# Interface mutations in a helical minibinder against a RhuM family protein

The target was a virulence RhuM family protein with the sequence: MTKEIISKNNKFLLYKSPDGEVKLDVYIYNENIWLTKKRIAELFGVEIPTINEHLKNIYDSAELNKNQTIRKFLIVQKEGTRDVKRNVDFYNLDAIISVGYRVNSSKATQFRIWGTKVLKEYIIEI

The starting design was a 64-residue minibinder with the sequence: SEEQLEQIAYAAVLAGAAAKRKGNVEEVRREMREYLREAIRIVENEGSDEEFRRVLRELLRRIQ

Co-folded model of the target and the binder:
């Protein structure tokens, strides 16, 4: 039961921050990528309140359906000597793209230039 | 790997920028979903780095 839930969490890929802390804020499930709100903000280079505003507009306008783009994952984490269960909201690929559509074009342009360069260098160094 | 996951996340962000530039978020979602699903499948199956790079190369071509 709990072990089966943990076994399904084998699809979780642990992300280690630059300071060495292990974070569970990236998840691959059902051919989709799921990110926490915090991770989305980091990738876009904006603050969490900005992401909140964009998400609110996306769902208030019915551009996306919450039931199909937001998922709570129950994550079991060890804190000291005990396991703690936490429900964490994750946002899928569609939500990430829609947030990107709304992010300031200057920051999106800067990221596009940098990301394109990184990808071209990755490809060329074959 | 963690590096491949970050590249997928970056690709999703770039797809959002492309949607803004092209003015059709739904078409971009549909097209990019196929490329990103394939990239995710490669990561889940621990496929070759060459296969992963090929999918990213095609994605980059499509969002230009």
């Amino acid at each position: 039961m709990t072990k089966e839930i943990i076994s399904k969490n084998n699809k979780f890929l642990l992300y280690k921050s630059p300071d060495g802390e292990v974070k569970l804020d990236v998840y691959i499930y059902n051919e989709n990528i799921w990110l926490t709100k915090k991770r989305i903000a980091e990738l876009f280079g904006v603050e969490i309140p900005t992401i909140n505003e964009h998400l609110k507009n996306i769902y208030d306008s019915a551009e996306l359906n919450k039931n199909q783009t937001i998922r709570k994952f129950l994550i079991v984490q060890k804190e000291g000597t005990r396991d703690v269960k936490r429900n964490v909201d994750f946002y899928n690929l569609d939500a990430i793209i829609s947030v990107g559509y709304r992010v300031n074009s200057s920051k999106a342009t800067q990221f596009r230039i940098w990301g394109t360069k990184v990808l071209k260098e990755y490809i060329i160094e074959i | 790997s963690e590096e491949q996951l970050e590249q997928i996340a970056y690709a999703a962000v770039l797809a959002g920028a492309a949607a803004k530039r092209k003015g059709n978020v739904e078409e971009v979602r549909r097209e990019m979903r196929e490329y990103l699903r394939e990239a995710i499948r490669i990561v889940e199956n621990e496929g070759s780095d060459e296969e992963f790079r090929r999918v990213l190369r095609e994605l980059l071509r499509r969002i230009q």

The site combined target strands bearing Leu13, Tyr15, Val26, Ile28 and Ile33 with helices bearing Leu43, Leu93, Ile97, Tyr101, Phe111, Leu119 and Tyr122. Charged target residues, including Glu31, Arg39, Glu63, Asp94 and Arg112, accompanied this largely hydrophobic surface. The binder's first helix spanned both strands and helices, its second ran from target Tyr101 to Ile28, and its third lay along target Thr116 to Ile123.

All structures and binding outcomes described here were computational predictions, and none was measured. Each design introduced mutations into the parent sequence, meaning the best binder up to that point.

## 1. R33K, R37L and R41K

The mutations R33K, R37L and R41K were expected to weaken the complex. In the binder's second helix, Arg33 had packed against target Leu93 and formed a salt bridge with Asp94, while Arg41 paired with target Glu31, which binder Arg37 only grazed. The variant could not be placed reliably. Lysine retains the charge but lacks arginine's broad hydrogen-bonding group, so the bridges may have suffered.

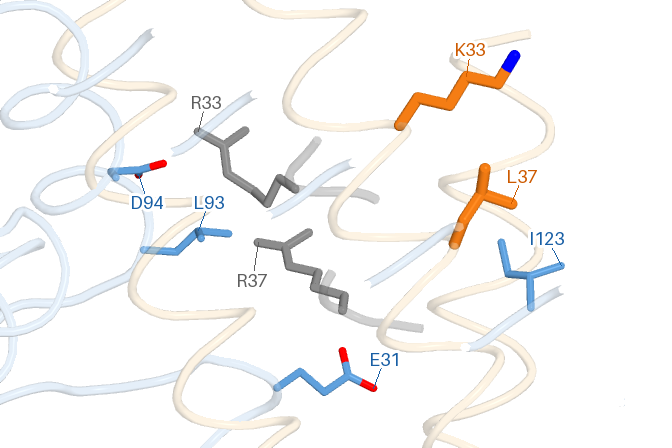
R33K and R37L are overlaid on the parent pose near target Glu31, Leu93 and Asp94, with old side chains gray, new ones orange and target residues blue. In every panel, a dashed line is a polar contact in that particular model; some don't hold up in repeat predictions, and the text doesn't count them.

## 2. R21T and L60R

With R21T and L60R in place, the binder was predicted to underperform the parent sequence. Binder Arg21 had sat near the like charge of target Arg112, and binder Leu60 against target Thr116 and Lys120. No dependable pose emerged, but any relief of repulsion at position 21 may have been outweighed by a new positive charge beside target Lys120.

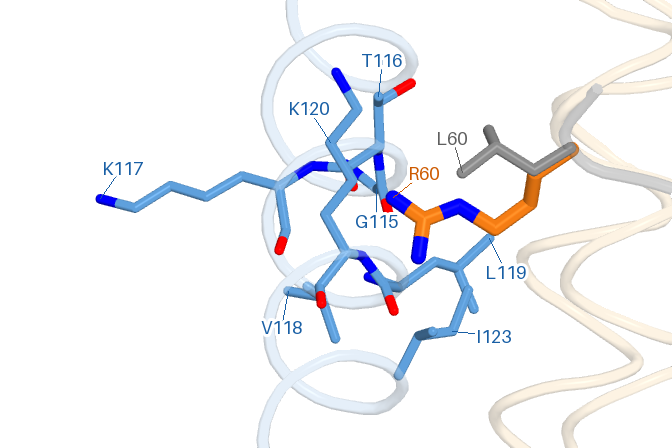
L60R is overlaid on the parent pose near target Thr116, Leu119 and Lys120.

## 3. A12F, K20V and R21Q

The combination A12F, K20V and R21Q gave a predicted loss of affinity. In the first helix, Ala12 had lightly touched target Leu93, Ile96 and Ile97, binder Lys20 had rested on target Tyr101, and binder Arg21 lay near target Arg112. The new arrangement was uncertain, although crowding by phenylalanine and the shorter reach of valine were plausible causes.

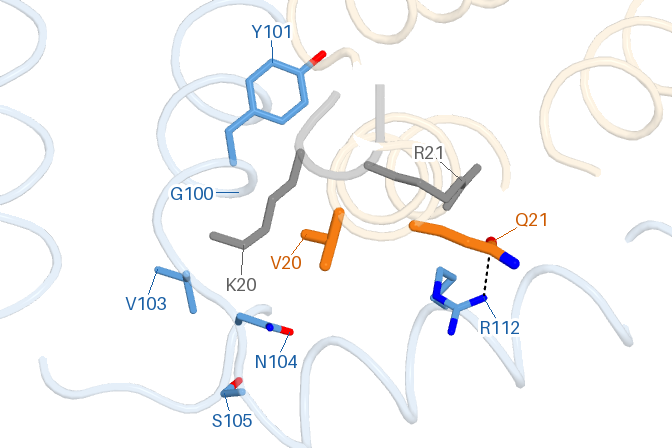
R21Q and K20V are shown with target Tyr101, Val103 and Arg112.

## 4. L5K and R57K

For the design carrying L5K and R57K, computed affinity decreased relative to the parent sequence. Binder Leu5 had occupied the strand patch of target Leu13, Val26 and Ile28, and binder Arg57 had leaned on target Ile123. The variant had no trustworthy pose, but burying a charged lysine in that nonpolar patch would probably be costly.

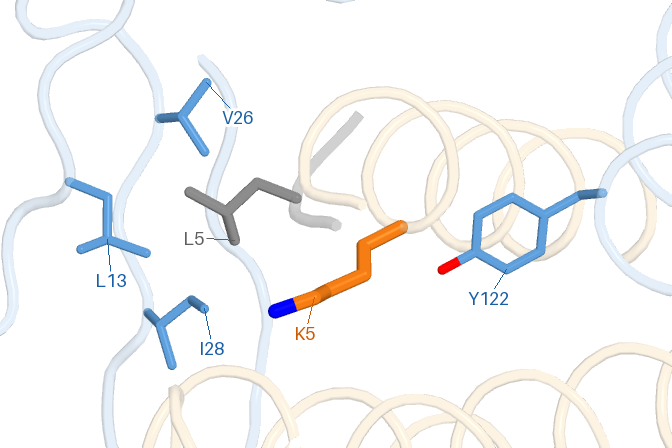
L5K is overlaid on the parent pose near target Leu13, Val26 and Ile28.

## 5. V13L, R37P and L56A

Once the binder acquired V13L, R37P and L56A, the complex was predicted to be less stable. Binder Val13 had nestled against target Leu43, Phe44 and Phe111, binder Leu56 had met target Tyr122, and binder Arg37 had brushed target Glu31. No clear binding mode remained. Proline could have disrupted the second helix, while the other mutations changed the size of packed side chains.

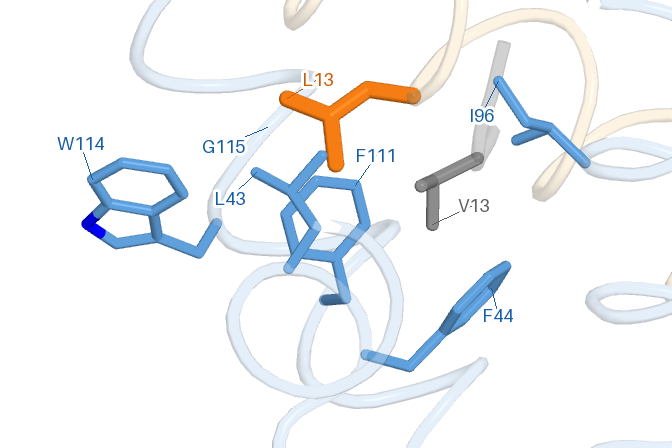
V13L is overlaid on the parent pose near target Leu43, Phe44 and Phe111.

## 6. A9H and R53L

Together, A9H and R53L were expected to weaken binding. Binder Ala9 had made marginal contact with target Ile33, Leu35 and Leu43, while binder Arg53 packed against target Tyr122 and hydrogen-bonded to its backbone. The new contacts were unresolved. Histidine may have been too bulky and polar for its surroundings, and a leucine side chain cannot supply that hydrogen bond.

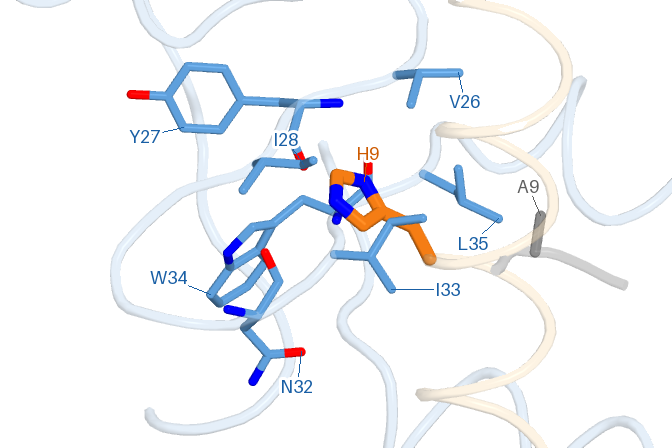
A9H is overlaid on the parent pose near target Val26, Ile33 and Leu35.

## 7. Y10F, A12L and F52I

With Y10F, A12L and F52I, the binder fell below the parent sequence in predicted binding. Binder Tyr10 had lain against target Leu43, Phe111 and Trp114, whereas binder Ala12 and Phe52 only skimmed the target near Ile96 and Tyr122, respectively. The variant's placement was unreliable. As in design 3, a larger residue at position 12 accompanied a loss, hinting at limited room there.

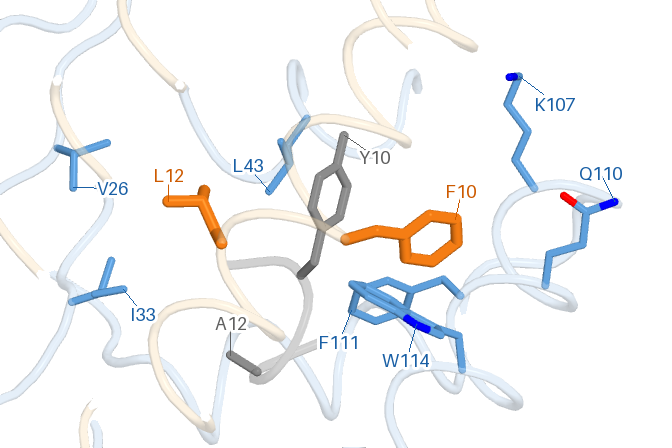
Y10F and A12L are shown with target Ile33, Leu43, Phe111 and Trp114.

## 8. L5I and L36V

The pair L5I and L36V produced a large predicted gain in affinity, and this design became the parent sequence. Binder Ile5 kept the contacts with target Val26 and Ile28 and touched Lys11 in place of Leu13. Binder Val36 still met target Leu93. Elsewhere, binder Ala17 and Arg41 gained packing against target Ala108 and Glu31, respectively. The β-branched side chains may have seated the helices better while staying hydrophobic, although these modest changes did not fully explain so large a gain.

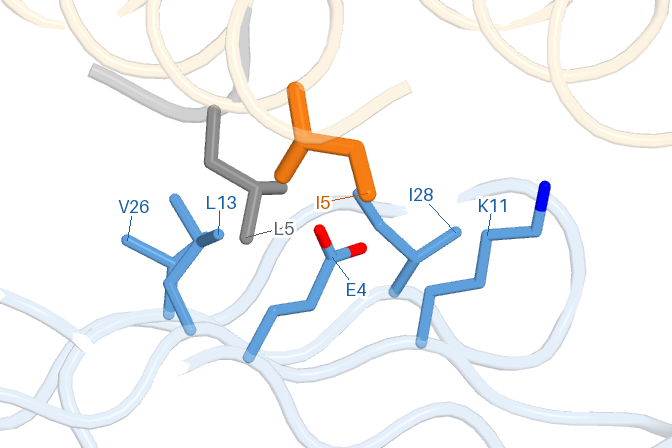
L5I is shown with target Lys11, Leu13, Val26 and Ile28.

## 9. V25K and Q64E

In the design bearing V25K and Q64E, computed affinity dropped far below that of the parent sequence. Binder Val25 had covered target Ile97 and Tyr101, while the binder's terminal Gln64 had no steady partner. No reliable pose was obtained. Placing a charge on the hydrophobic contact at position 25 seemed the likelier cause.

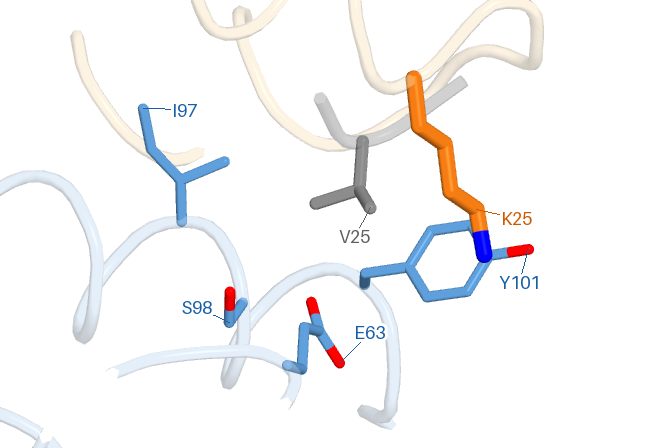
V25K is overlaid on the parent pose near target Ile97 and Tyr101.

## 10. E3D and F52Y

After the binder acquired E3D and F52Y, the modelled complex was much less stable. Binder Glu3 and Phe52 had both packed against target Tyr122, from the first and third helices. The variant could not be positioned with confidence. Aspartate's shorter reach or a poorly accommodated tyrosine hydroxyl might have disturbed this packing.

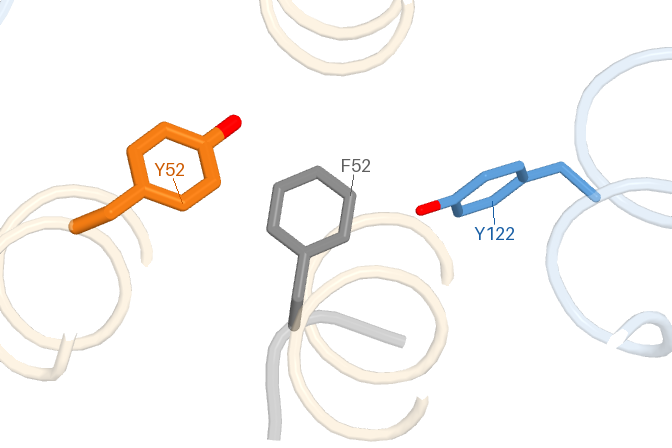
F52Y is overlaid on the parent pose beside target Tyr122.

## 11. V28M, E44Y and R53K

The mutations V28M, E44Y and R53K were expected to weaken the complex greatly. Binder Met28 lost the contact that valine had made with target Ile97. Binder Lys53 retained target Tyr122 and Ile123 but no longer reached Ile126, and binder Tyr44, like the glutamate before it, scarcely touched target Lys11 and Ile28. Packing thus appeared to be lost without compensation.

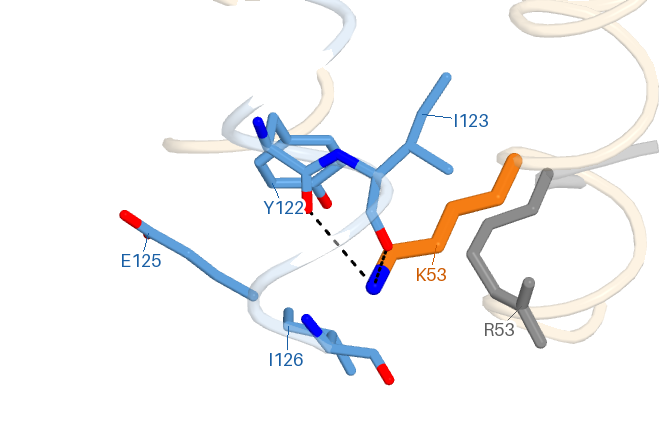
R53K is shown with target Tyr122, Ile123 and Ile126.

## 12. A17E and I40T

With A17E and I40T in place, the binder was predicted to outperform the parent sequence, and both were carried forward. Binder Glu17 kept the contact with target Ala108 and added packing and a salt bridge with Arg112. Binder Thr40 preserved the contacts with target Ile28, Glu31 and Asn32, and binder Leu14 gained packing against target Leu119. The new charge pair offered a plausible explanation, though threonine may also have suited its partly polar neighbours.

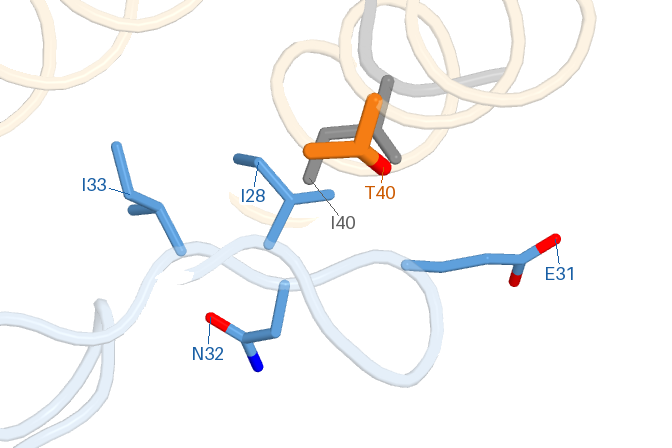
I40T is shown with target Ile28, Glu31 and Asn32.

## 13. E3K, V36E and R53P

The set E3K, V36E and R53P led to a large predicted loss of affinity. Binder Glu3 had touched target Tyr122, and binder Val36 target Leu93. Binder Arg53 had packed along target Tyr122, Ile123 and Glu125, bonding to the tyrosine's backbone and pairing with the glutamate. The new pose was indeterminate, but proline would forfeit those bonds and strain the helix, while Glu36 would bring charge to a nonpolar contact.

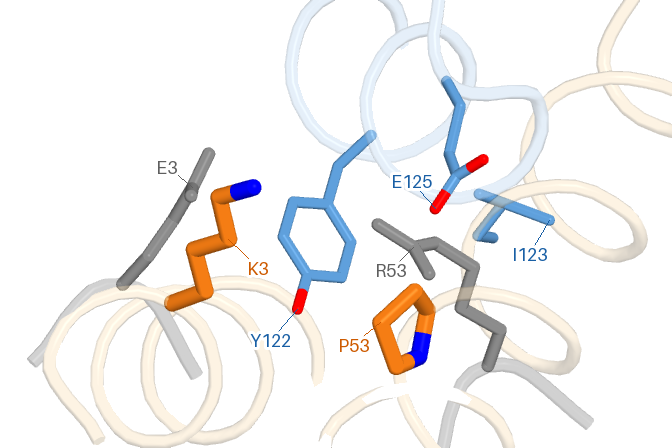
R53P and E3K are overlaid on the parent pose near target Tyr122, Ile123 and Glu125.

## 14. E3D, Q7L and R61E

For the design carrying E3D, Q7L and R61E, computed affinity increased, making it the new parent sequence. Binder Leu7 took over glutamine's contacts with target Leu119 and Tyr122, plausibly a better hydrophobic match. Binder Asp3 lost touch with target Tyr122, and position 61 had no steady contact before or after. Binder Glu6 regained its salt bridge with target Arg39 and binder Val43 met target Ile28, while binder Asp49 lost its hydrogen bond to target Tyr122. Tolerance of E3D here pointed tentatively to F52Y as the liability in design 10.

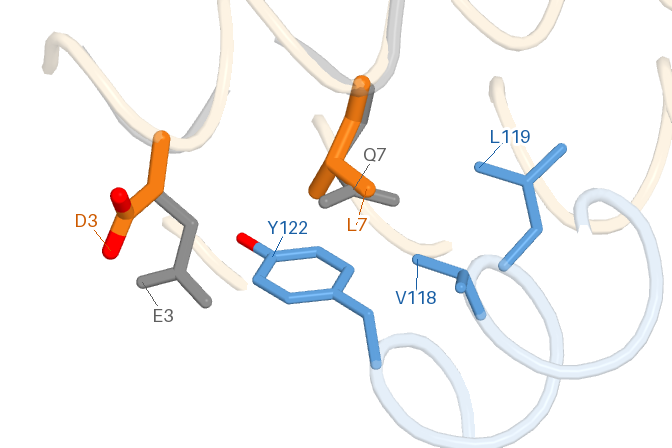
Q7L and E3D are shown with target Val118, Leu119 and Tyr122.

## 15. V25F, R29V and T40I

Once the binder acquired V25F, R29V and T40I, the complex was predicted to be far less stable. Binder Arg29 had formed a salt bridge with target Glu63, a hydrogen bond with Ser98 and packing with Leu64, Asp94 and Ile97, of which valine kept only Ile97. Binder Phe25 retained target Tyr101 but lost Ile97, and binder Gly16 and Lys20 lost their hydrogen bonds to the target Tyr101 backbone. These losses probably outweighed added contacts, such as that of binder Ile40 with target Ile33.

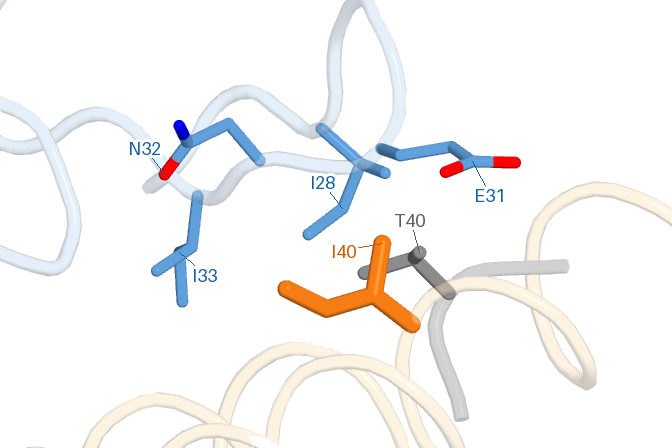
T40I is shown with target Ile28, Glu31, Asn32 and Ile33.

## 16. I5L and F52I

The mutations I5L and F52I were expected to weaken binding substantially. Binder Leu5 held target Leu13 and Ile28 but lost Val26. In the third helix, Ile52 failed to maintain phenylalanine's packing against target Tyr122, binder Leu56 also left that ring, and binder Arg53 lost its bond to the target Glu125 backbone. The result agreed with designs 7 and 8, although neither mutation was isolated.

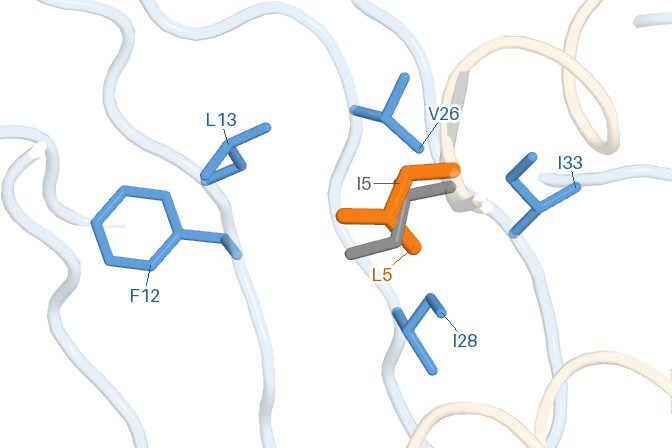
I5L is shown with target Leu13, Val26 and Ile28.

## 17. E2W and T40R

With E2W and T40R, the binder was predicted to fall well short of the parent sequence. Binder Glu2 had rested on target Leu13 and Tyr15, and binder Thr40 on target Ile28, Glu31 and Asn32. No convincing pose was found. Either larger side chain might have crowded the target strands, despite the chance for arginine to pair with target Glu31.

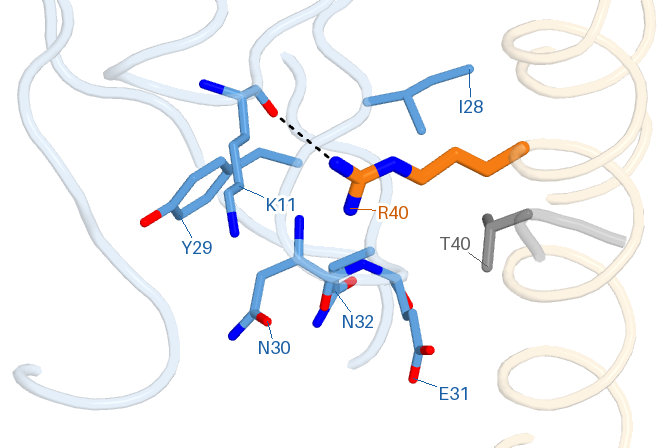
T40R is shown with target Ile28, Glu31 and Asn32.

## 18. G16F and A19F

The pair G16F and A19F gave a predicted loss of affinity. Binder Phe16 packed against target Phe44, Ile97, Gly100 and Tyr101, but glycine's backbone hydrogen bond to that tyrosine disappeared, as did its contact with binder position 19. Binder Tyr10 exchanged target Leu43 and Val118 for Phe111 and Gly115. The added bulk seemed to have displaced the closely seated first helix.

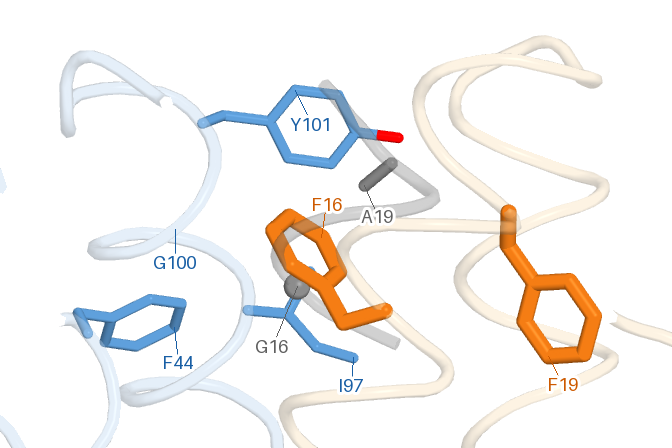
G16F and A19F are shown with target Phe44, Ile97, Gly100 and Tyr101.

## The final design and the preferences of the target

Design 14 was the best overall and was predicted to bind far better than the start. It carried E3D, L5I, Q7L, A17E, L36V, I40T and R61E, giving the sequence: SEDQIELIAYAAVLAGEAAKRKGNVEEVRREMREYVREATRIVENEGSDEEFRRVLRELLERIQ

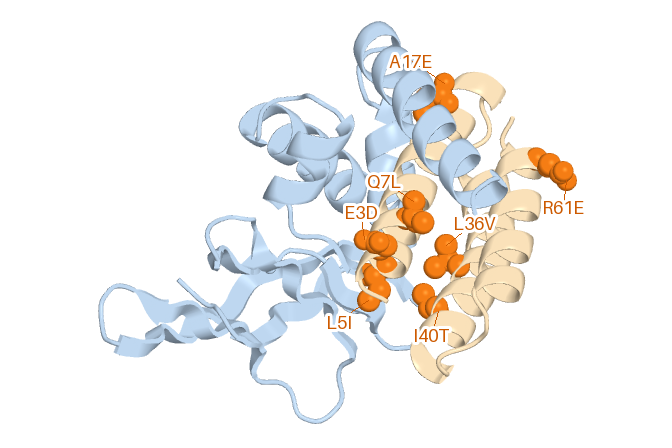
The final complex is shown with the target pale blue, the binder pale orange and the side chains that differ from the start as orange spheres.

Because mutations always came in groups, preferences at single positions remained inferences. The predictions favored hydrophobic side chains of moderate size: binder Ile5 on the target strands, binder Leu7 against target Leu119 and Tyr122, binder Val13 beside target Phe44 and Phe111, and binder valines 25, 28 and 36 along the target helix bearing Leu93 and Ile97. Binder Phe52 and Leu56 suited target Tyr122, while small residues at binder positions 16 and 19 allowed a close approach to target Tyr101.

Around this core, the predictions favored complementary polar groups. Binder Glu6 and Glu17 paired with target Arg39 and Arg112, and binder Arg29, Arg33 and Arg41 with target Glu63, Asp94 and Glu31, respectively. Binder Arg53 bonded to the target's C-terminal backbone, and a compact Thr40 fitted beside target Asn32. They disfavored designs with charge at binder positions 5, 25, 36 or 60, extra bulk at 12, 16 or 19, proline within a helix, or replacement of the arginines that anchored the interface.